# Tuning a minibinder against an acyl-CoA thioesterase

The surface of interest on this acyl-CoA thioesterase from Elusimicrobiota was a stretch of β-strands and the loops beside them, a mixture of hydrophobic, polar and charged residues. The binder was a helical miniprotein of 69 residues.

Target sequence: MNKLQLRIAYADTDTMGVVYYGNYLTFFERGRTEWLREIGLEYKEIEKRGFCFPVTYAECKYKSPAKYDDLITVETRLTDIGAASITCEYEVKCDDKLLAVGKTVHPFVNKDLKVVRFPKDIREIFEKNIEAGHCGK

Starting binder: SKLSDEEIYKIMEELKNLAVEELKKRGGEDLDDQLEILEDKYEKYEKQKGQDPETILEQFGGFLIFFLN

In silico complex, binder last:
């Protein structure tokens, strides 16, 4: 699991001073990028090898609003591994308060956007880092 | 209105079968590998029976759009 802290700026908020709902997907992407770095699969190095992880499914369940100047934590976990895809789950928190829960699914593709199997080295890193998800409900 | 769980799983099986037919029609040197990737993905979702079938269908459908592109 990776924990990424973000300070909410005015650019993240709507006219009511709360985070615009679509920005949570951007928070997930930033958390996922740092999680990949932490486990040794820096996304730019994956791209140099001719691969990427597009998004084919995303969900976000909103529990409580975030507002300007909140210090939020984005928690990112790998919860499933297929032959050619991964699933990440997210929690967004402010102190002990749960603000949002999310899930994204990513096929593994080459530069021609063709879905391909994980190379053995990449698959082994994911297998060492898989965790239990929140989706048991 | 809302589809039953059984109707959703039947749709998933039909989508998998249509995807298999499309892969075979395209052919190519990687056909066997592509069929294995498809089967692995289908089996992953089939094993999640009893969870949220509509979400599972959306995830499988989204994957197929990319996979068959």
């Amino acid at each position: 699991m990776n924990k990424l802290q973000l300070r909410i700026a005015y650019a993240d908020t709507d006219t009511m001073g709360v985070v615009y709902y679509g920005n949570y997907l951007t928070f997930f992407e930033r958390g996922r990028t740092e999680w990949l770095r932490e486990i040794g699969l820096e996304y730019k190095e994956i791209e140099k090898r001719g691969f990427c992880f597009p998004v084919t499914y995303a969900e976000c369940k909103y529990k409580s609003p975030a507002k300007y100047d909140d210090l939020i934590t984005v928690e990112t976990r790998l919860t499933d591994i297929g032959a050619a895809s991964i699933t990440c789950e997210y929690e967004v928190k402010c102190d002990d308060k749960l603000l949002a829960v999310g899930k994204t699914v990513h096929p593994f593709v080459n530069k021609d956007l063709k879905v391909v199997r994980f190379p053995k080295d990449i698959r082994e890193i994911f297998e060492k880092n898989i965790e239990a998800g929140h989706c048991g409900k | 209105s809302k589809l039953s769980d059984e109707e959703i799983y039947k749709i998933m099986e039909e989508l998998k079968n249509l995807a298999v037919e499309e892969l075979k029609k395209r052919g190519g040197e990687d056909l066997d590998d592509q069929l294995e990737i498809l089967e692995d993905k289908y089996e992953k979702y089939e094993k999640q029976k009893g969870q949220d079938p509509e979400t599972i269908l959306e995830q499988f459908g989204g994957f197929l759009i990319f996979f068959l592109n």

All structures, and every verdict on whether a change helped or hurt binding, came from computation rather than measurement. Each candidate was made from the best design so far, called the baseline, and compared with it. The first baseline was the starting binder, which could not be placed reliably on the target.

## Gly50→Arg

Replacing the binder's loop residue Gly50 with arginine left predicted binding about the same. Neither version had a trustworthy position on the target, so there were no contacts to compare. Glycine stayed.

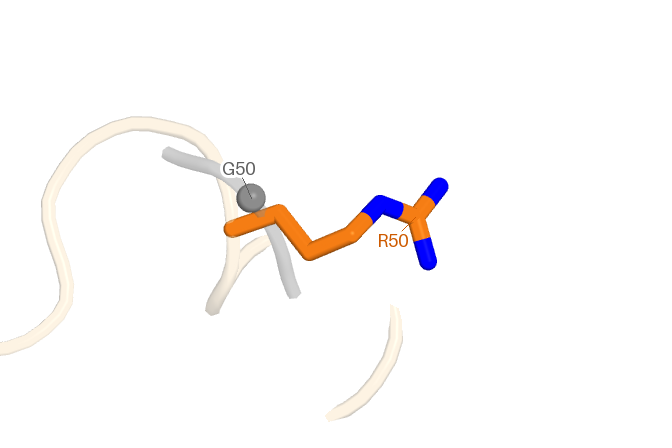
Gly50→Arg, with no target residue near enough to draw; close-ups show old side chains in gray, new ones in orange and target residues in blue. Each close-up shows one of several predicted models, with close polar atoms joined by dashes; some don't hold up in repeat predictions, and the text doesn't count them.

## Phe66→Met

Phe66→Met, in the binder's third helix, was favored by the calculation and became the baseline. The binder now had a well-defined position, with Met66 nestled against the target's Pro54, Thr56, Pro107 and Val109. A flexible hydrophobic chain may have fitted this largely nonpolar patch better than a rigid ring.

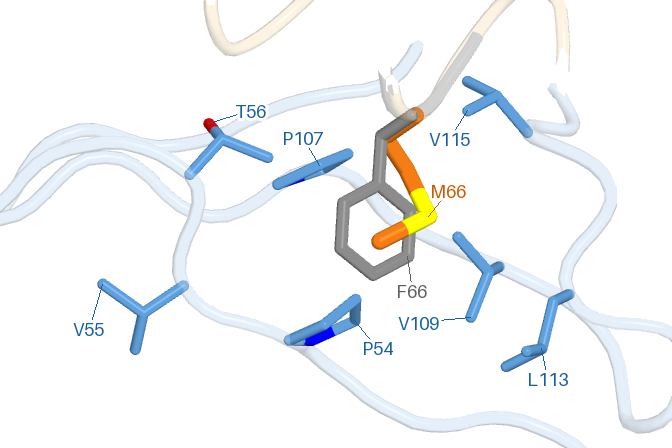
Phe66→Met with target residues including Pro54, Thr56, Pro107 and Val109.

## Asp40→Ile + Phe63→Tyr

The candidate carrying Asp40→Ile in the second helix and Phe63→Tyr in the third was expected to be a much weaker binder. Its placement became uncertain, and it was dropped. Binder Asp40 had hydrogen-bonded to the backbone of target Ala83, which an isoleucine side chain cannot do. Binder Phe63 had rested on the target's Pro107 and Val115, where an added hydroxyl might be hard to bury. Either change could have been responsible.

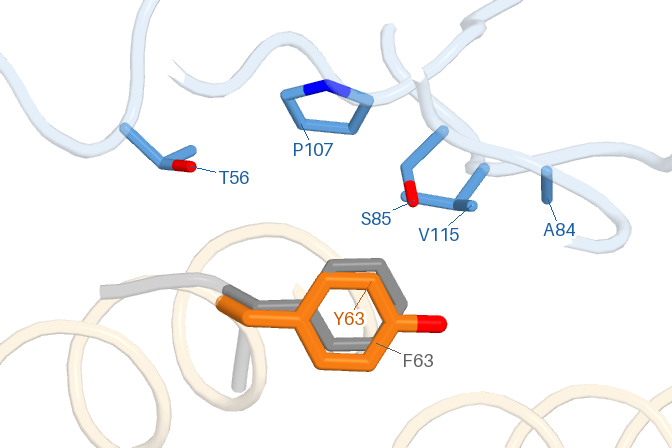
Phe63→Tyr, overlaid on the baseline complex, with target Thr56, Ala84, Ser85, Pro107 and Val115.

## Lys41→Glu

Reversing the charge in the second helix with Lys41→Glu was predicted to stabilize the complex, and the change was kept. The lysine had hydrogen-bonded to target Ser85. Glutamate did so too, but also lay against target Gly82 and bonded to the backbone of Ala83, Ala84 and Ser85. Backbone NH groups in a turn can cradle a carboxylate, a likely reason for the gain.

Nearby, binder Asp40 traded its backbone bond for a salt bridge with target Arg117. Binder Lys44 switched its hydrogen bond from target Ile81 to Ser85, and binder Gln48 reached target Asp80.

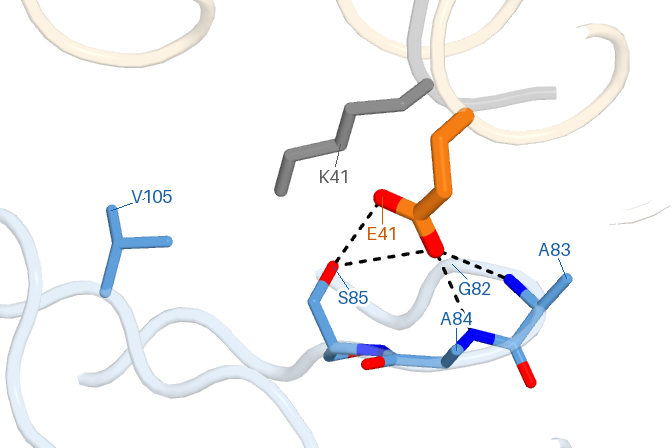
Lys41→Glu with target Gly82, Ala83, Ala84, Ser85 and Val105.

## Glu41→Trp

Glu41→Trp, at the same position, came out far behind in the prediction. The binder no longer settled convincingly on the target. The bulky indole probably could neither fit the turn nor replace the carboxylate's hydrogen bonds, so glutamate was retained.

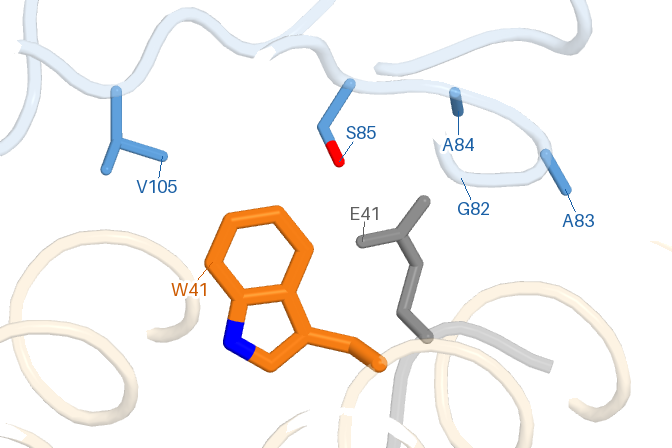
Glu41→Trp with target Gly82, Ala83, Ala84, Ser85 and Val105.

## Glu36→Arg + Asp40→Glu + Lys44→Asn

Together, Glu36→Arg, Asp40→Glu and Lys44→Asn in the second helix made little predicted difference and were not adopted. Binder position 36 lost its salt bridge to target Arg117, while Glu40 preserved the one Asp40 had made. Binder Asn44 offered a hydrogen bond to target Asp80 in place of lysine's salt bridge there and its bond to Ser85. The lost charge pairs seemed dispensable in this combination.

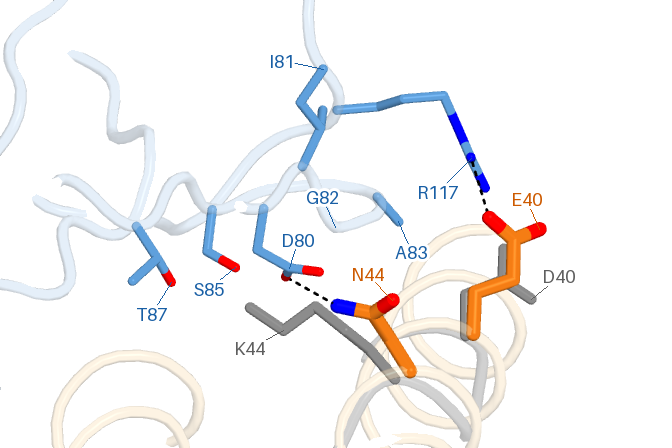
Lys44→Asn and Asp40→Glu with target residues including Asp80, Ala83, Ser85 and Arg117.

## Met66→Ala

Trimming the third helix's Met66 to alanine was disfavored by the calculation. Where methionine had pressed against the target's Pro54, Thr56, Pro107 and Val109, alanine only grazed the patch. Together with the phenylalanine result, this suggested a need for both reach and flexibility. Methionine remained.

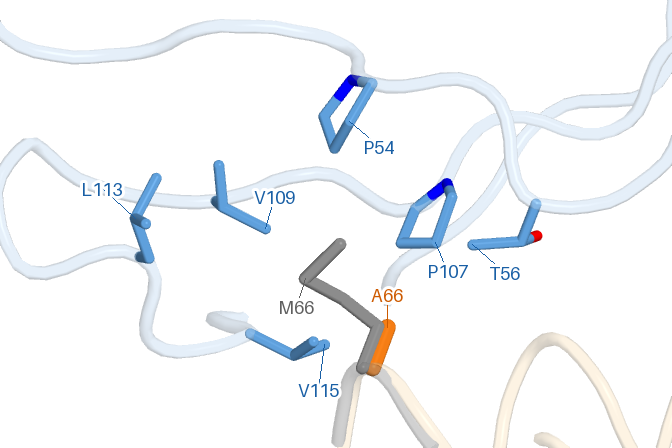
Met66→Ala with target Pro54, Thr56, Pro107, Val109, Leu113 and Val115.

## Glu58→Asp

Predicted binding held steady with Glu58→Asp in the third helix. Both acids leaned on target Tyr57, so the exact length apparently mattered little. The baseline stood.

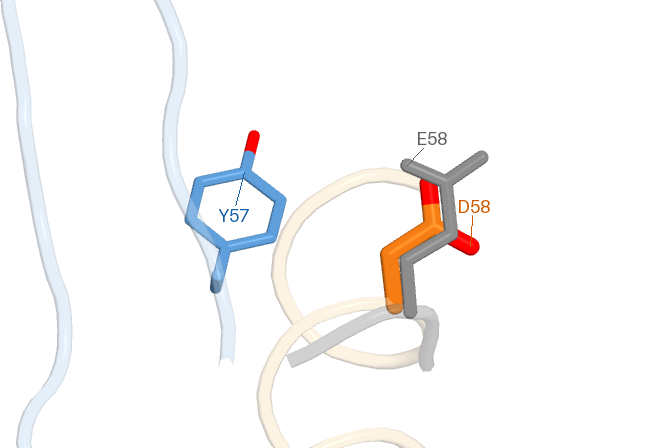
Glu58→Asp beside target Tyr57.

## Glu58→Gln + Phe67→Arg

Pairing Glu58→Gln with Phe67→Arg, both in the third helix, was predicted to destabilize the complex severely. No dependable binding arrangement remained, and the pair was discarded. Binder Glu58 had touched target Tyr57, and binder Phe67 had covered target Val115. Putting a charge against that valine was the more plausible cause, though neither change was tested alone.

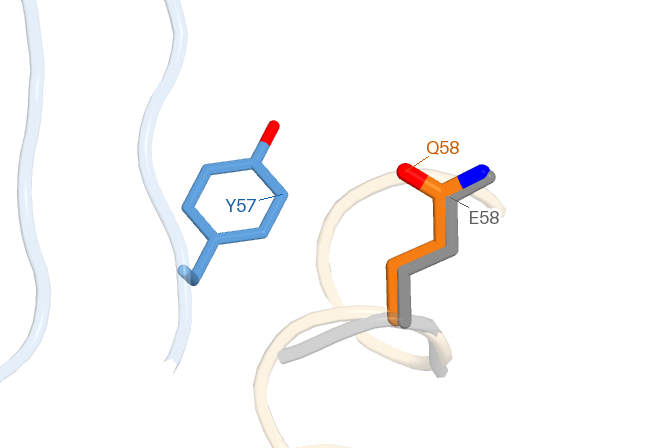
Glu58→Gln beside target Tyr57.

## Asp33→Glu + Gln51→Arg

The calculation had no clear preference for or against Asp33→Glu in the second helix plus Gln51→Arg in the following loop. The original residues had only brushed the target's Arg117 and Lys103, respectively, and their replacements made no lasting contact. Binder Lys44 also lost its salt bridge to target Asp80, again at no evident cost. Neither change was kept.

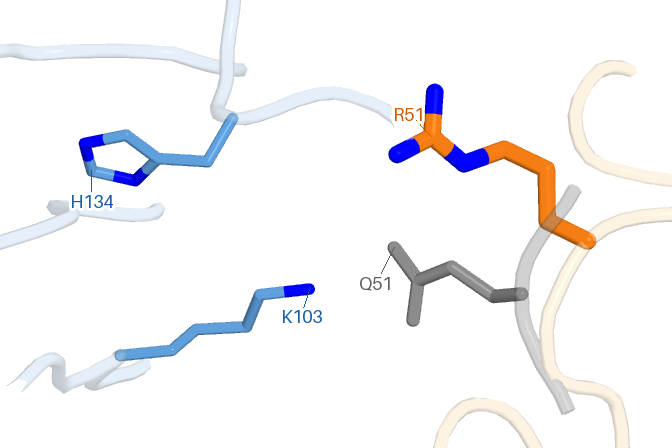
Gln51→Arg with target Lys103 and His134.

## Ile37→Leu + Glu41→Met

With Ile37→Leu and Glu41→Met in the second helix, the candidate was expected to be a weaker binder and was set aside. Leu37 lay against the target's Ala84, Val115 and Arg117, where isoleucine had met Val116 and Arg117. Met41 made none of glutamate's hydrogen bonds. The binder shifted, bringing its Tyr45 to target Thr56 and breaking its Asp40 salt bridge with target Arg117. Losing the carboxylate at position 41 was a likely cause, but the leucine may have contributed.

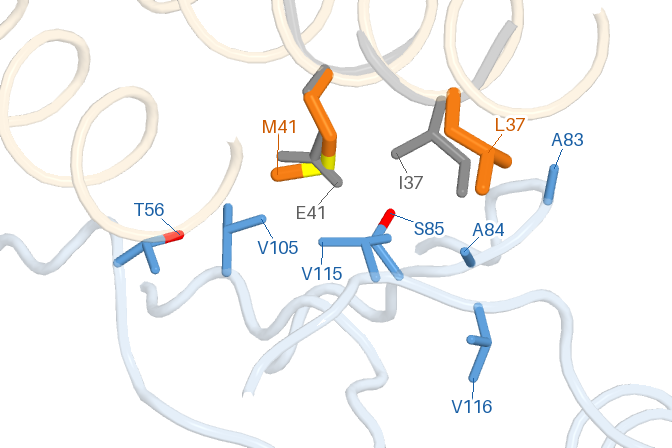
Glu41→Met and Ile37→Leu, with the baseline binder overlaid on the candidate's complex, near target residues including Ala83, Ala84, Ser85 and Val115.

## Asp40→Glu + Phe67→Leu

Asp40→Glu in the second helix plus Phe67→Leu in the third came out ahead in the prediction, and both were carried forward. Glu40 kept the contacts with target Ala83 and Arg117, and Leu67 still covered target Val115. Binder Phe63 newly reached target Ala84, hinting at a snugger fit, but the contacts did not reveal which change helped.

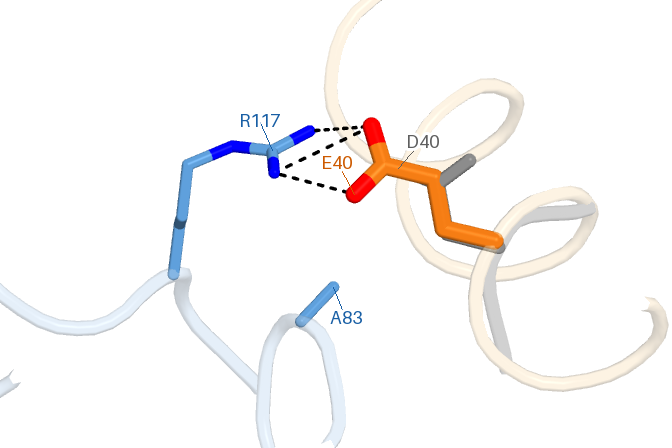
Asp40→Glu with target Ala83 and Arg117.

## Gln59→Met

Swapping Gln59 for methionine in the third helix gave what was expected to be a stronger binder, and a new baseline. Both residues sat against the target's Tyr57 and Val105, but a nonpolar chain presumably suited the ring and the valine better than an amide did. Binder Thr55 also gained contact with target Tyr57, while binder Gln51 gave up a hydrogen bond to target Lys103.

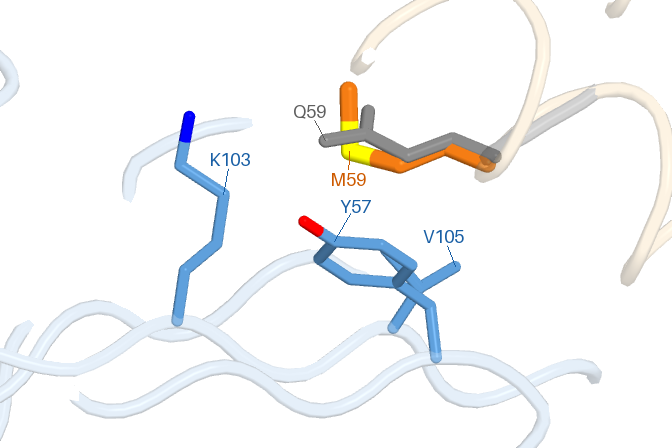
Gln59→Met with target Tyr57, Lys103 and Val105.

## Glu6→Ala + Gly28→Glu + Asn69→Gln

Glu6→Ala in the first helix, Gly28→Glu in a loop and Asn69→Gln at the C-terminus left the predicted stability essentially unchanged. Binder position 6 stayed off the interface. Glu28 gained a salt bridge with target Lys114, whereas Gln69 lost asparagine's hydrogen bond to the backbone of target Leu113. These effects may have canceled, or both may have been small. The baseline was retained.

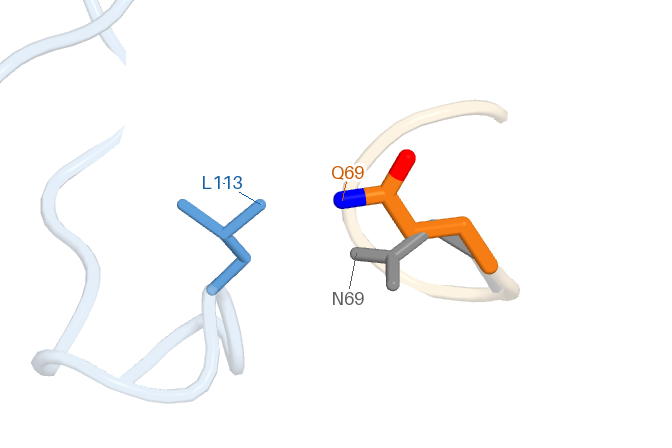
Asn69→Gln beside target Leu113.

## Lys44→Met + Glu46→Ser + Asn69→Gln

The calculation favored combining Lys44→Met and Glu46→Ser in the second helix with the terminal Asn69→Gln, and all three were kept. Met44 exchanged lysine's polar links to target Asp80 and Ser85 for nonpolar contact along Ile81 and Gly82. Binder position 46 had no persistent contact before or after, and this time Gln69 preserved the bond to target Leu113.

Binder Tyr45 gained a hydrogen bond to target Ser85, and binder Asp33 paired with target Arg117. Binder Glu41 drew against target Ala84 but lost its bond to the Ser85 backbone. Met44 was a plausible contributor, though its effect was not isolated.

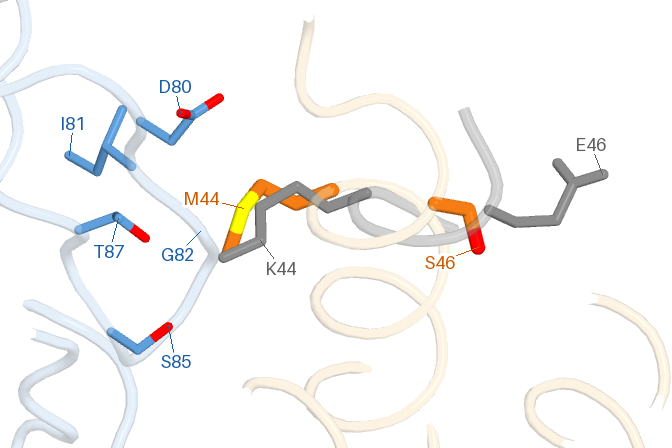
Lys44→Met and Glu46→Ser with target Asp80, Ile81, Gly82, Ser85 and Thr87.

## Glu41→Ser + Glu58→Pro

Glu41→Ser in the second helix plus Glu58→Pro in the third fell far behind in the prediction and was rejected. Serine, probably too short, lost glutamate's hold on the target turn. Pro58 still touched target Tyr57 but may have strained its own helix. The binder's Gln48 and Gln51 also lost hydrogen bonds to target Thr87 and Glu89, respectively.

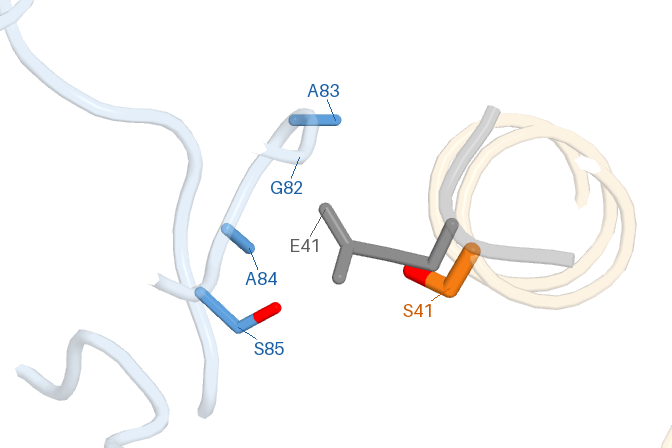
Glu41→Ser with target Gly82, Ala83, Ala84 and Ser85.

## The final design

The best design combined Asp40→Glu + Lys41→Glu + Lys44→Met + Glu46→Ser + Gln59→Met + Phe66→Met + Phe67→Leu + Asn69→Gln. It came out far ahead of the start in the prediction, with a confidently modelled interface.

Final binder: SKLSDEEIYKIMEELKNLAVEELKKRGGEDLDDQLEILEEEYEMYSKQKGQDPETILEMFGGFLIMLLQ

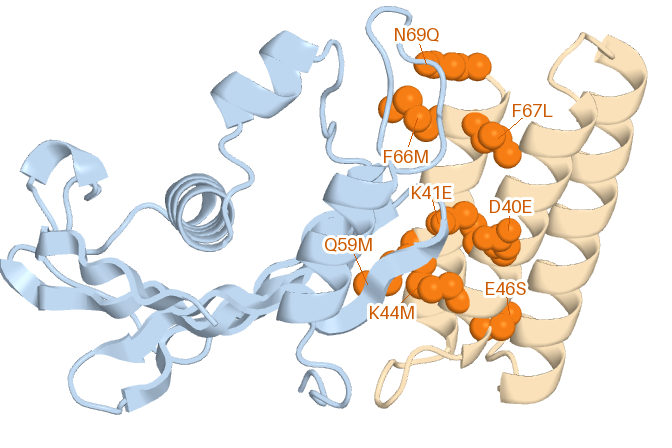
The whole final complex, with the target in pale blue, the binder in pale orange and side chains that differ from the start as orange spheres.

## What this target wants from a binder

The predictions favored glutamate at binder position 41, hydrogen-bonded into the target's Gly82–Ser85 turn. It beat lysine and tryptophan directly, and candidates containing methionine or serine there also fell behind.

They also favored a hydrophobic face on the binder's third helix. Methionine suited position 59, against target Tyr57 and Val105, and position 66, against target Pro54, Thr56, Pro107 and Val109. Binder Phe63 and Leu67 completed the face around target Val115. At position 66, both a rigid ring and a very short side chain were disfavored. Tyrosine at 63 and arginine at 67 warranted caution, although each was tried only with another change.

At the rim, the best design surrounded target Arg117 with acids at binder positions 33, 36 and 40, and laid binder Met44 along target Ile81. Either acid served at position 40, while isoleucine appeared only in a strongly disfavored pair. Candidates that gained or lost outlying salt bridges often fared about the same, so the predictions gave priority to the glutamate in the turn and a well-fitted hydrophobic face.